# Mutating a minibinder against a sugar fermentation stimulation protein homolog

The target was a sugar fermentation stimulation protein homolog from Bacillota. The site lay along a strand near its C-terminus, with neighbouring strands, a helix and a basic tail.

Target sequence: MTTKTRNKKYRGLALSPYPIVIGTFIERPNRFIAQVVLENGEKTIAHVPNTGRLRELLVAGVPIKMAYNPSPTRKTDYTLLAVLYDGVWVCIHSVFANAIAAEYVGGLPGVDALKREVTYGNSRFDLGFNYYGQPALFEVKSANLVKDGIAMFPDAPTTRGSKHLCELMAAKKEGFYTGVLFVVQRGDAKFFTPNIETDSTFAQHLARCWDAGIDIRALSCHIDGDTLLIDTEIPVCLGGRRTK

Starting minibinder, 71 residues: MKEGIEYYDEEFVMRARYLGKDIEIEVTAPMPDTGNPEIETPEEIEIDEEVQKELYKKTLEAIEKWEEEQQ

All structures and outcomes were computed from models of the interface, not measured. Each mutant was built on and compared with the reference, the best design up to that point.

## The binder's first strand and its surroundings

The first mutant combined M14L, Y18F and E40P. On the binder's first strand, M14 had rested on target G239 and Y18 on target I234 and P235, while loop residue E40 grazed target R241. The set was predicted to diminish binding and was dropped. No reliable pose emerged to explain why.

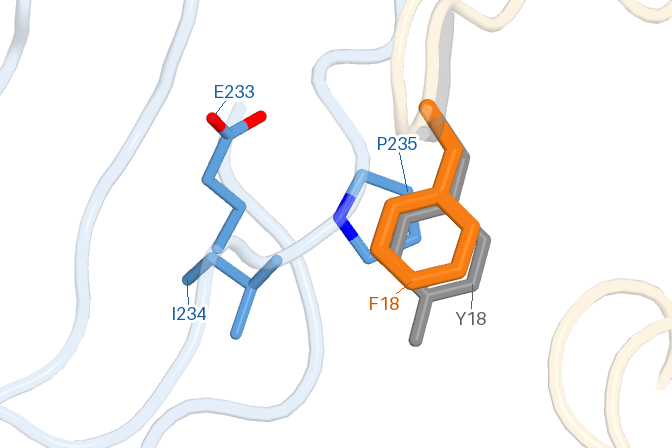
Y18F beside target E233, I234 and P235, with the old side chain gray, the new one orange and target residues blue. Here and below, any dashes link polar atoms that lie close in one sampled model; the description keeps to bonds found in a majority of the models.

R17Y, T41V and P42I came next. Binder R17 had lain against target W210 and hydrogen-bonded to the backbones of I214 and V236. Binder T41 had brushed target R241, and P42 had sat against G240 and R241. This mutant was expected to hurt badly and could not be placed with confidence. Losing the arginine's contacts may have contributed, but that mutation was not isolated.

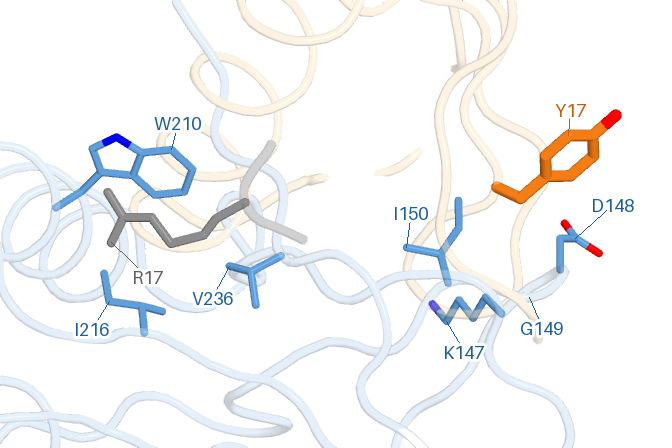
R17Y, laid onto the reference pose, near target W210, I216 and V236.

A16T enlarged a strand residue that had only skimmed target W210, V236 and C237. It was predicted to boost binding and became the reference. The threonine's own contacts stayed light, but binder M14 gained packing against target C237, and binder R15 reached target G240 and hydrogen-bonded to the G239 backbone. Threonine favors strand geometry, so it may have steadied the pairing with the target's strand.

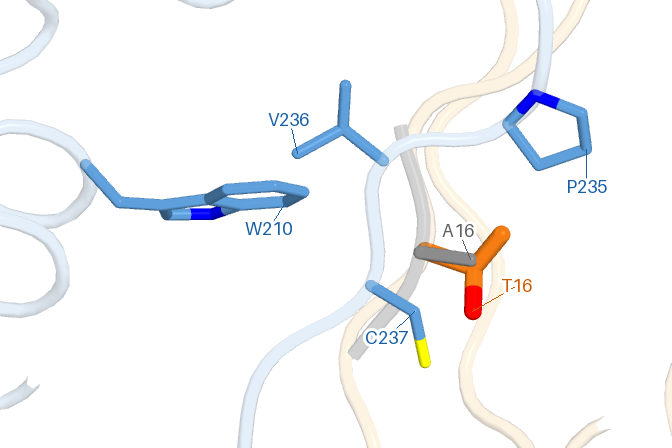
A16T with target W210, P235, V236 and C237.

F12L replaced a ring that, in the new reference, just grazed target R242. Predicted binding was greatly diminished, and the complex had no dependable pose. So faint a contact did not explain the loss, though the ring might have supported the binder's own fold.

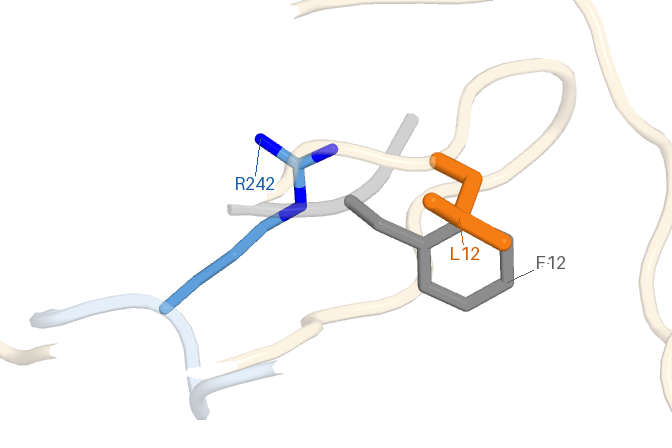
F12L, overlaid on the reference pose, beside target R242.

M14L was then tried alone, where methionine had lain along target C237, L238 and G239. It was expected to hurt. Leucine settled against G239 and G240, while hydrogen bonds from binder V13 to target G240 and from binder R15 to target G239 disappeared. Its branched end may have fitted poorly against this stretch of backbone.

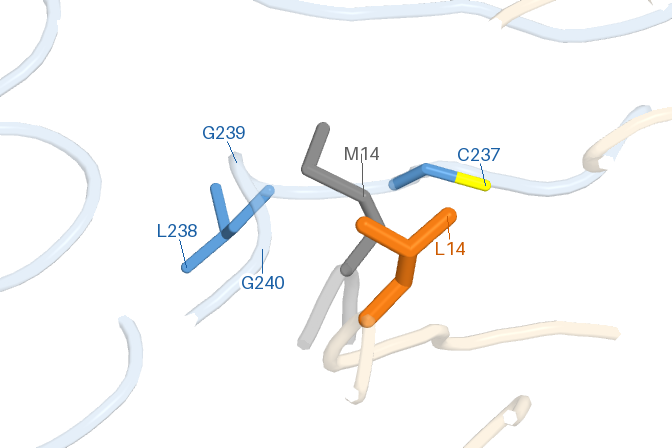
M14L against target C237, L238, G239 and G240.

Another mutant carried T16I, D22V and Y56L. Binder T16 and D22 had both lightly touched target W210. Y56, on the binder's helix, had pressed against target I150, M152 and T193 and hydrogen-bonded to the P194 backbone. The trio was predicted to diminish binding sharply, leaving no trustworthy pose. Leucine lacks tyrosine's reach and hydroxyl, although either of the other mutations could also have been responsible.

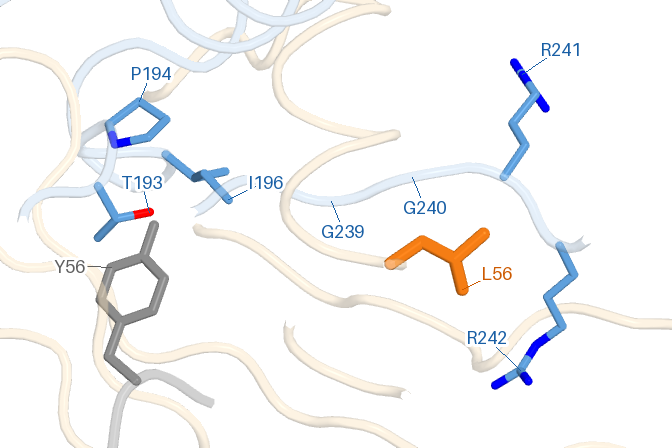
Y56L, laid onto the reference pose, with target T193, P194 and I196.

D22L changed only the second-strand aspartate at the edge of target W210, and was expected to hurt considerably. Leucine did pack against the tryptophan, but binder M14 lost target L238, and binder R15 lost G239 and G240. The added hydrophobic contact seemed to come at the expense of the first strand's fit.

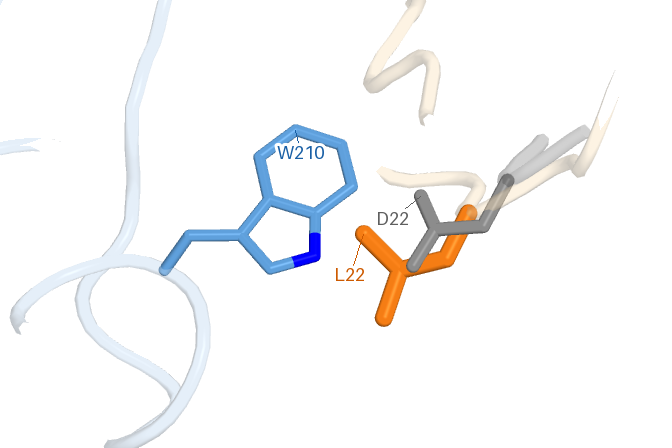
D22L next to target W210.

Y18W put a larger ring where tyrosine had covered target I234 and P235. The prediction was for diminished binding. Tryptophan kept both contacts and added target E233, yet binder M14 came away from target C237 and L238, and binder R15 lost its bond to G239. Extra bulk at one end of the strand may have unsettled its middle.

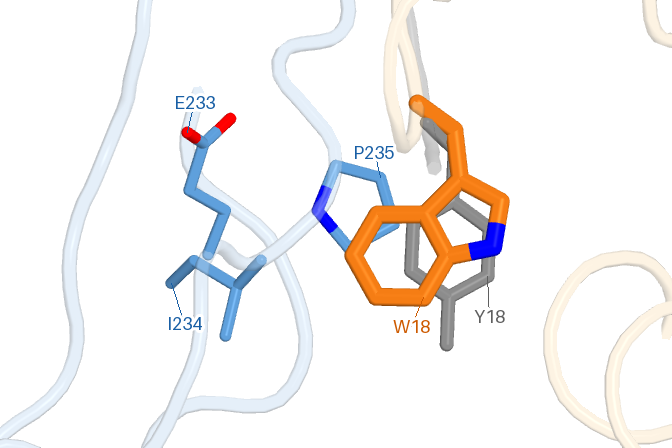
Y18W with target E233, I234 and P235.

## The binder's helix and the target's basic tail

I63M altered a helix residue that had leaned on target F191. It was expected to hurt, so the A16T design remained the reference. Methionine lay against target P235 instead, and binder M14 and R15 again lost contacts. The compact, less flexible isoleucine perhaps seated the helix better.

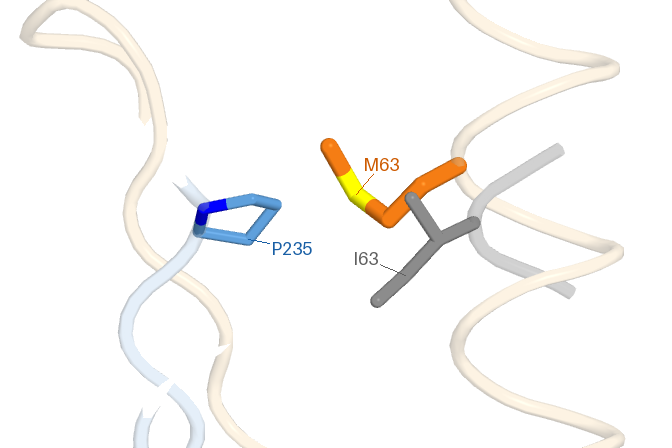
I63M near target P235, with the old binder laid onto the new pose.

E11N removed the first-strand carboxylate that had formed a salt bridge with target R242. Binding was predicted to diminish steeply, and no reliable arrangement was found. Shorter and uncharged, asparagine probably complemented the arginine-bearing tail less well.

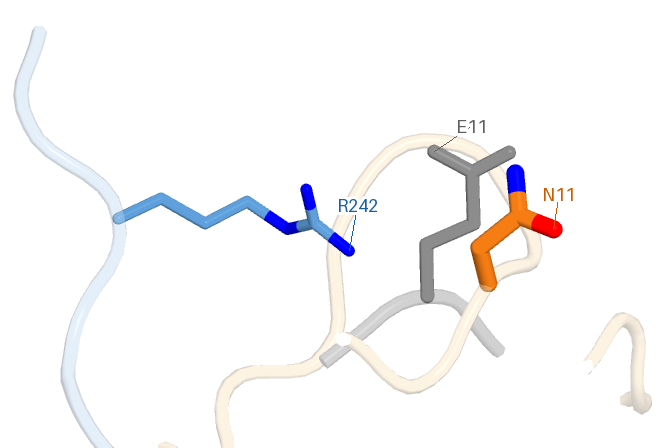
E11N, overlaid on the reference pose, with target R242.

Q52F replaced a helix glutamine that had hydrogen-bonded to target N195 and the backbones of I196 and E197. The mutation was expected to hurt. Phenylalanine found no lasting contact with the target, plausibly because its ring could not replace those polar interactions.

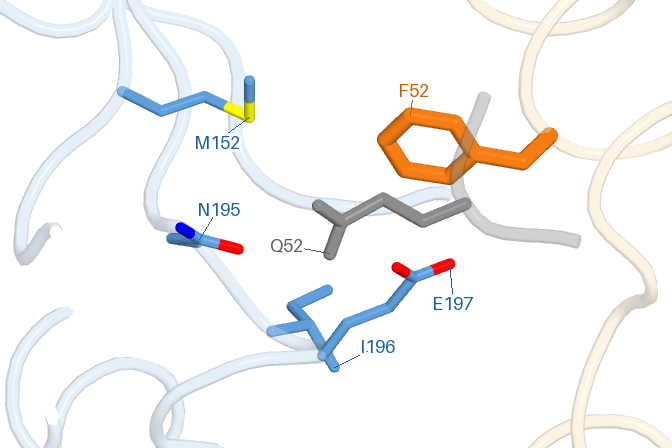
Q52F beside target M152, N195, I196 and E197.

Earlier in the helix, E44H changed the salt-bridge partner of target R241 and was predicted to diminish binding. Histidine merely brushed target Q204, binder R15 ended up close to the like-charged R241, and binder V13 lost its backbone bond to target G240. Those wider disturbances may have mattered more than the salt bridge itself.

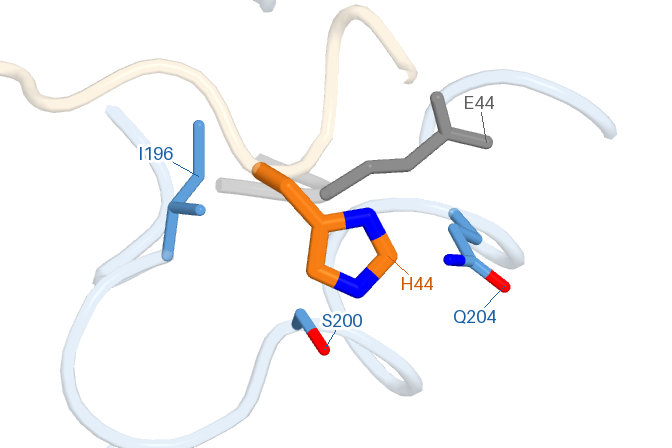
E44H with target I196, S200 and Q204, the old binder laid onto the new pose.

Q52G removed the side chain that had bonded to target N195, I196 and E197. It was expected to hurt. Glycine made only glancing contact with target I150 and F191. As with phenylalanine, lost polar contacts were a likely cause, and glycine may also have loosened the helix.

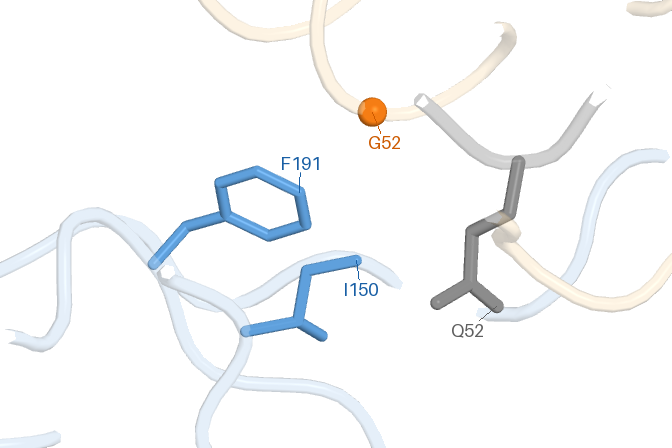
Q52G near target I150 and F191, with the old binder superimposed on the new pose.

P42N, E49M and Q52K were made together along the helix. P42 had rested on target I196 and G239, E49 had paired with target K147, and Q52 had held its hydrogen bonds around target E197. Predicted binding was essentially unchanged, and the reference was kept. N42 and M49 hardly reached the target, while K52 formed a salt bridge with E197. Lysine may have stood in for glutamine's polar contacts, but offsetting effects could not be excluded.

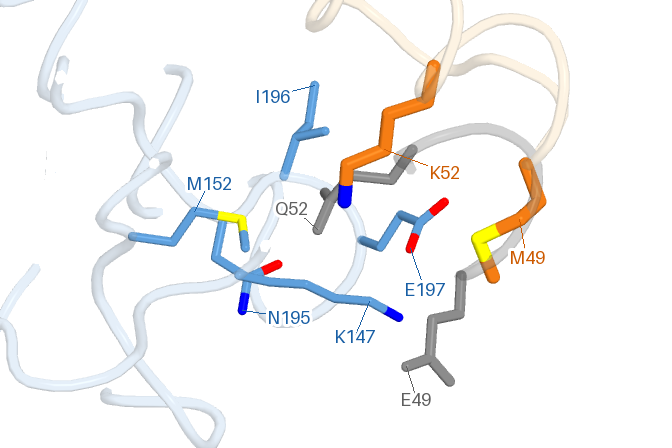
Q52K and E49M with target K147, N195, I196 and E197.

F12H, E44D and Q52A changed, respectively, a light contact with target R242, the salt bridge to R241 and the hydrogen bonds to N195, I196 and E197. Together they were expected to hurt severely, and the pose was uncertain. This agreed with the earlier single mutations at these positions, without showing which mattered most.

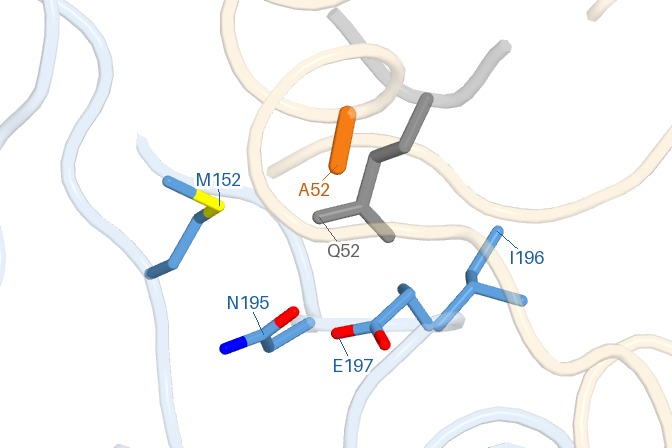
Q52A, laid onto the reference pose, beside target N195, I196 and E197.

## Along the strand and the helix face

E10Q neutralized a first-strand residue that had no persistent target contact. It was expected to help and joined A16T in the reference. Glutamine made no steady contact either, although the backbone of binder E38 gained a hydrogen bond to target R241. The effect appeared indirect, and the contacts did not establish its cause.

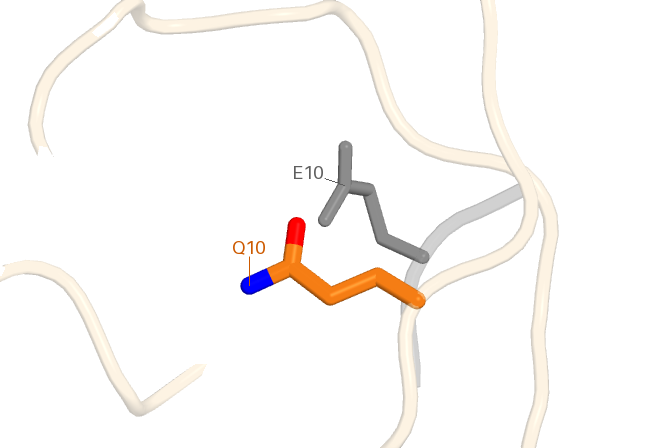
E10Q, with no target residue close enough to be drawn.

L60E put a charge where the helix leucine had nestled against target K190 and F191. This was predicted to diminish binding. Glutamate kept the F191 contact and formed a salt bridge with K190, but the binder shifted, losing the salt bridge from its E11 to target R242 and the backbone bond from its V13 to target G240. A nonpolar residue apparently suited this aromatic patch better.

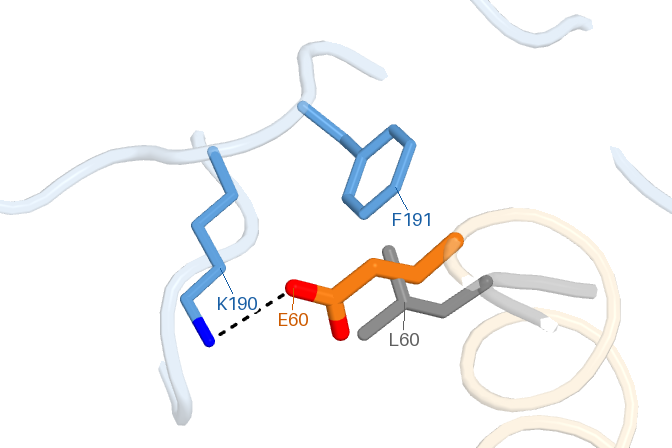
L60E with target K190 and F191, the old binder laid onto the new pose.

M14H, E44L and E49R were combined next. M14 had lain along target C237, L238 and G239, while E44 and E49 had formed salt bridges with target R241 and K147. The mutant was predicted to boost binding and became the reference. H14 touched the target's strand only lightly, and neither L44 nor R49 kept a steady contact. In a shifted pose, binder Q10 packed against target R241, and both Q10 and E11 hydrogen-bonded to the R242 backbone. Longer strand pairing may have outweighed the lost salt bridges, though no single mutation could be credited.

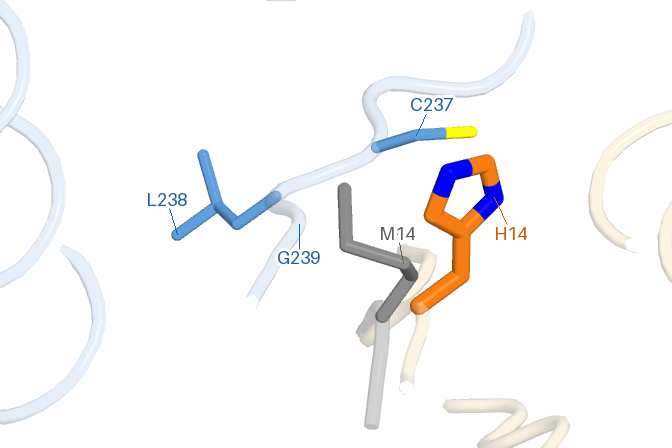
M14H against target C237, L238 and G239.

## The interface as a whole

The best design carried E10Q, M14H, A16T, E44L and E49R. Its interface was modelled with confidence, and its predicted binding was far better than that of the starting design.

Final sequence: MKEGIEYYDQEFVHRTRYLGKDIEIEVTAPMPDTGNPEIETPELIEIDREVQKELYKKTLEAIEKWEEEQQ

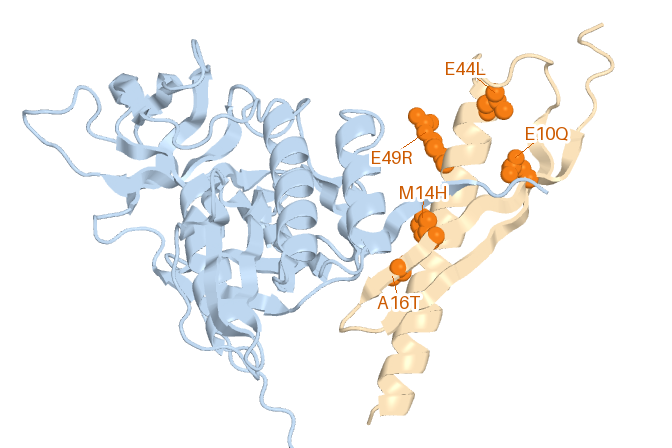
The final complex, with the target pale blue, the binder pale orange and side chains that differ from the start as orange spheres.

The predictions favored a binder strand paired backbone to backbone with the target, joining binder E11, V13, R15 and R17 to target R242, G240, L238 and V236, respectively. Both binder arginines lay against target W210, and R15 also paired with D211. Along this strand, the preferred side chains were neutral glutamine at 10, glutamate at 11, phenylalanine at 12, strand-forming threonine at 16 and tyrosine at 18. Acidic partners suited target R242, a role filled in the final model by binder E24 and E26.

On the binder's helix, the favored face was aromatic and nonpolar, with Y56 against target I150, F191 and C237, L60 against F191, and I63 against P235. Position 52 fared best with a long polar side chain, while the salt bridges from 44 and 49 were dispensable in the final combination.

The predictions argued against leucine at binder positions 12, 14 or 22, asparagine at 11, tryptophan at 18, histidine at 44, phenylalanine or glycine at 52, glutamate at 60 and methionine at 63. A new local contact was generally not expected to help when it came with lost hydrogen bonds along the paired strands.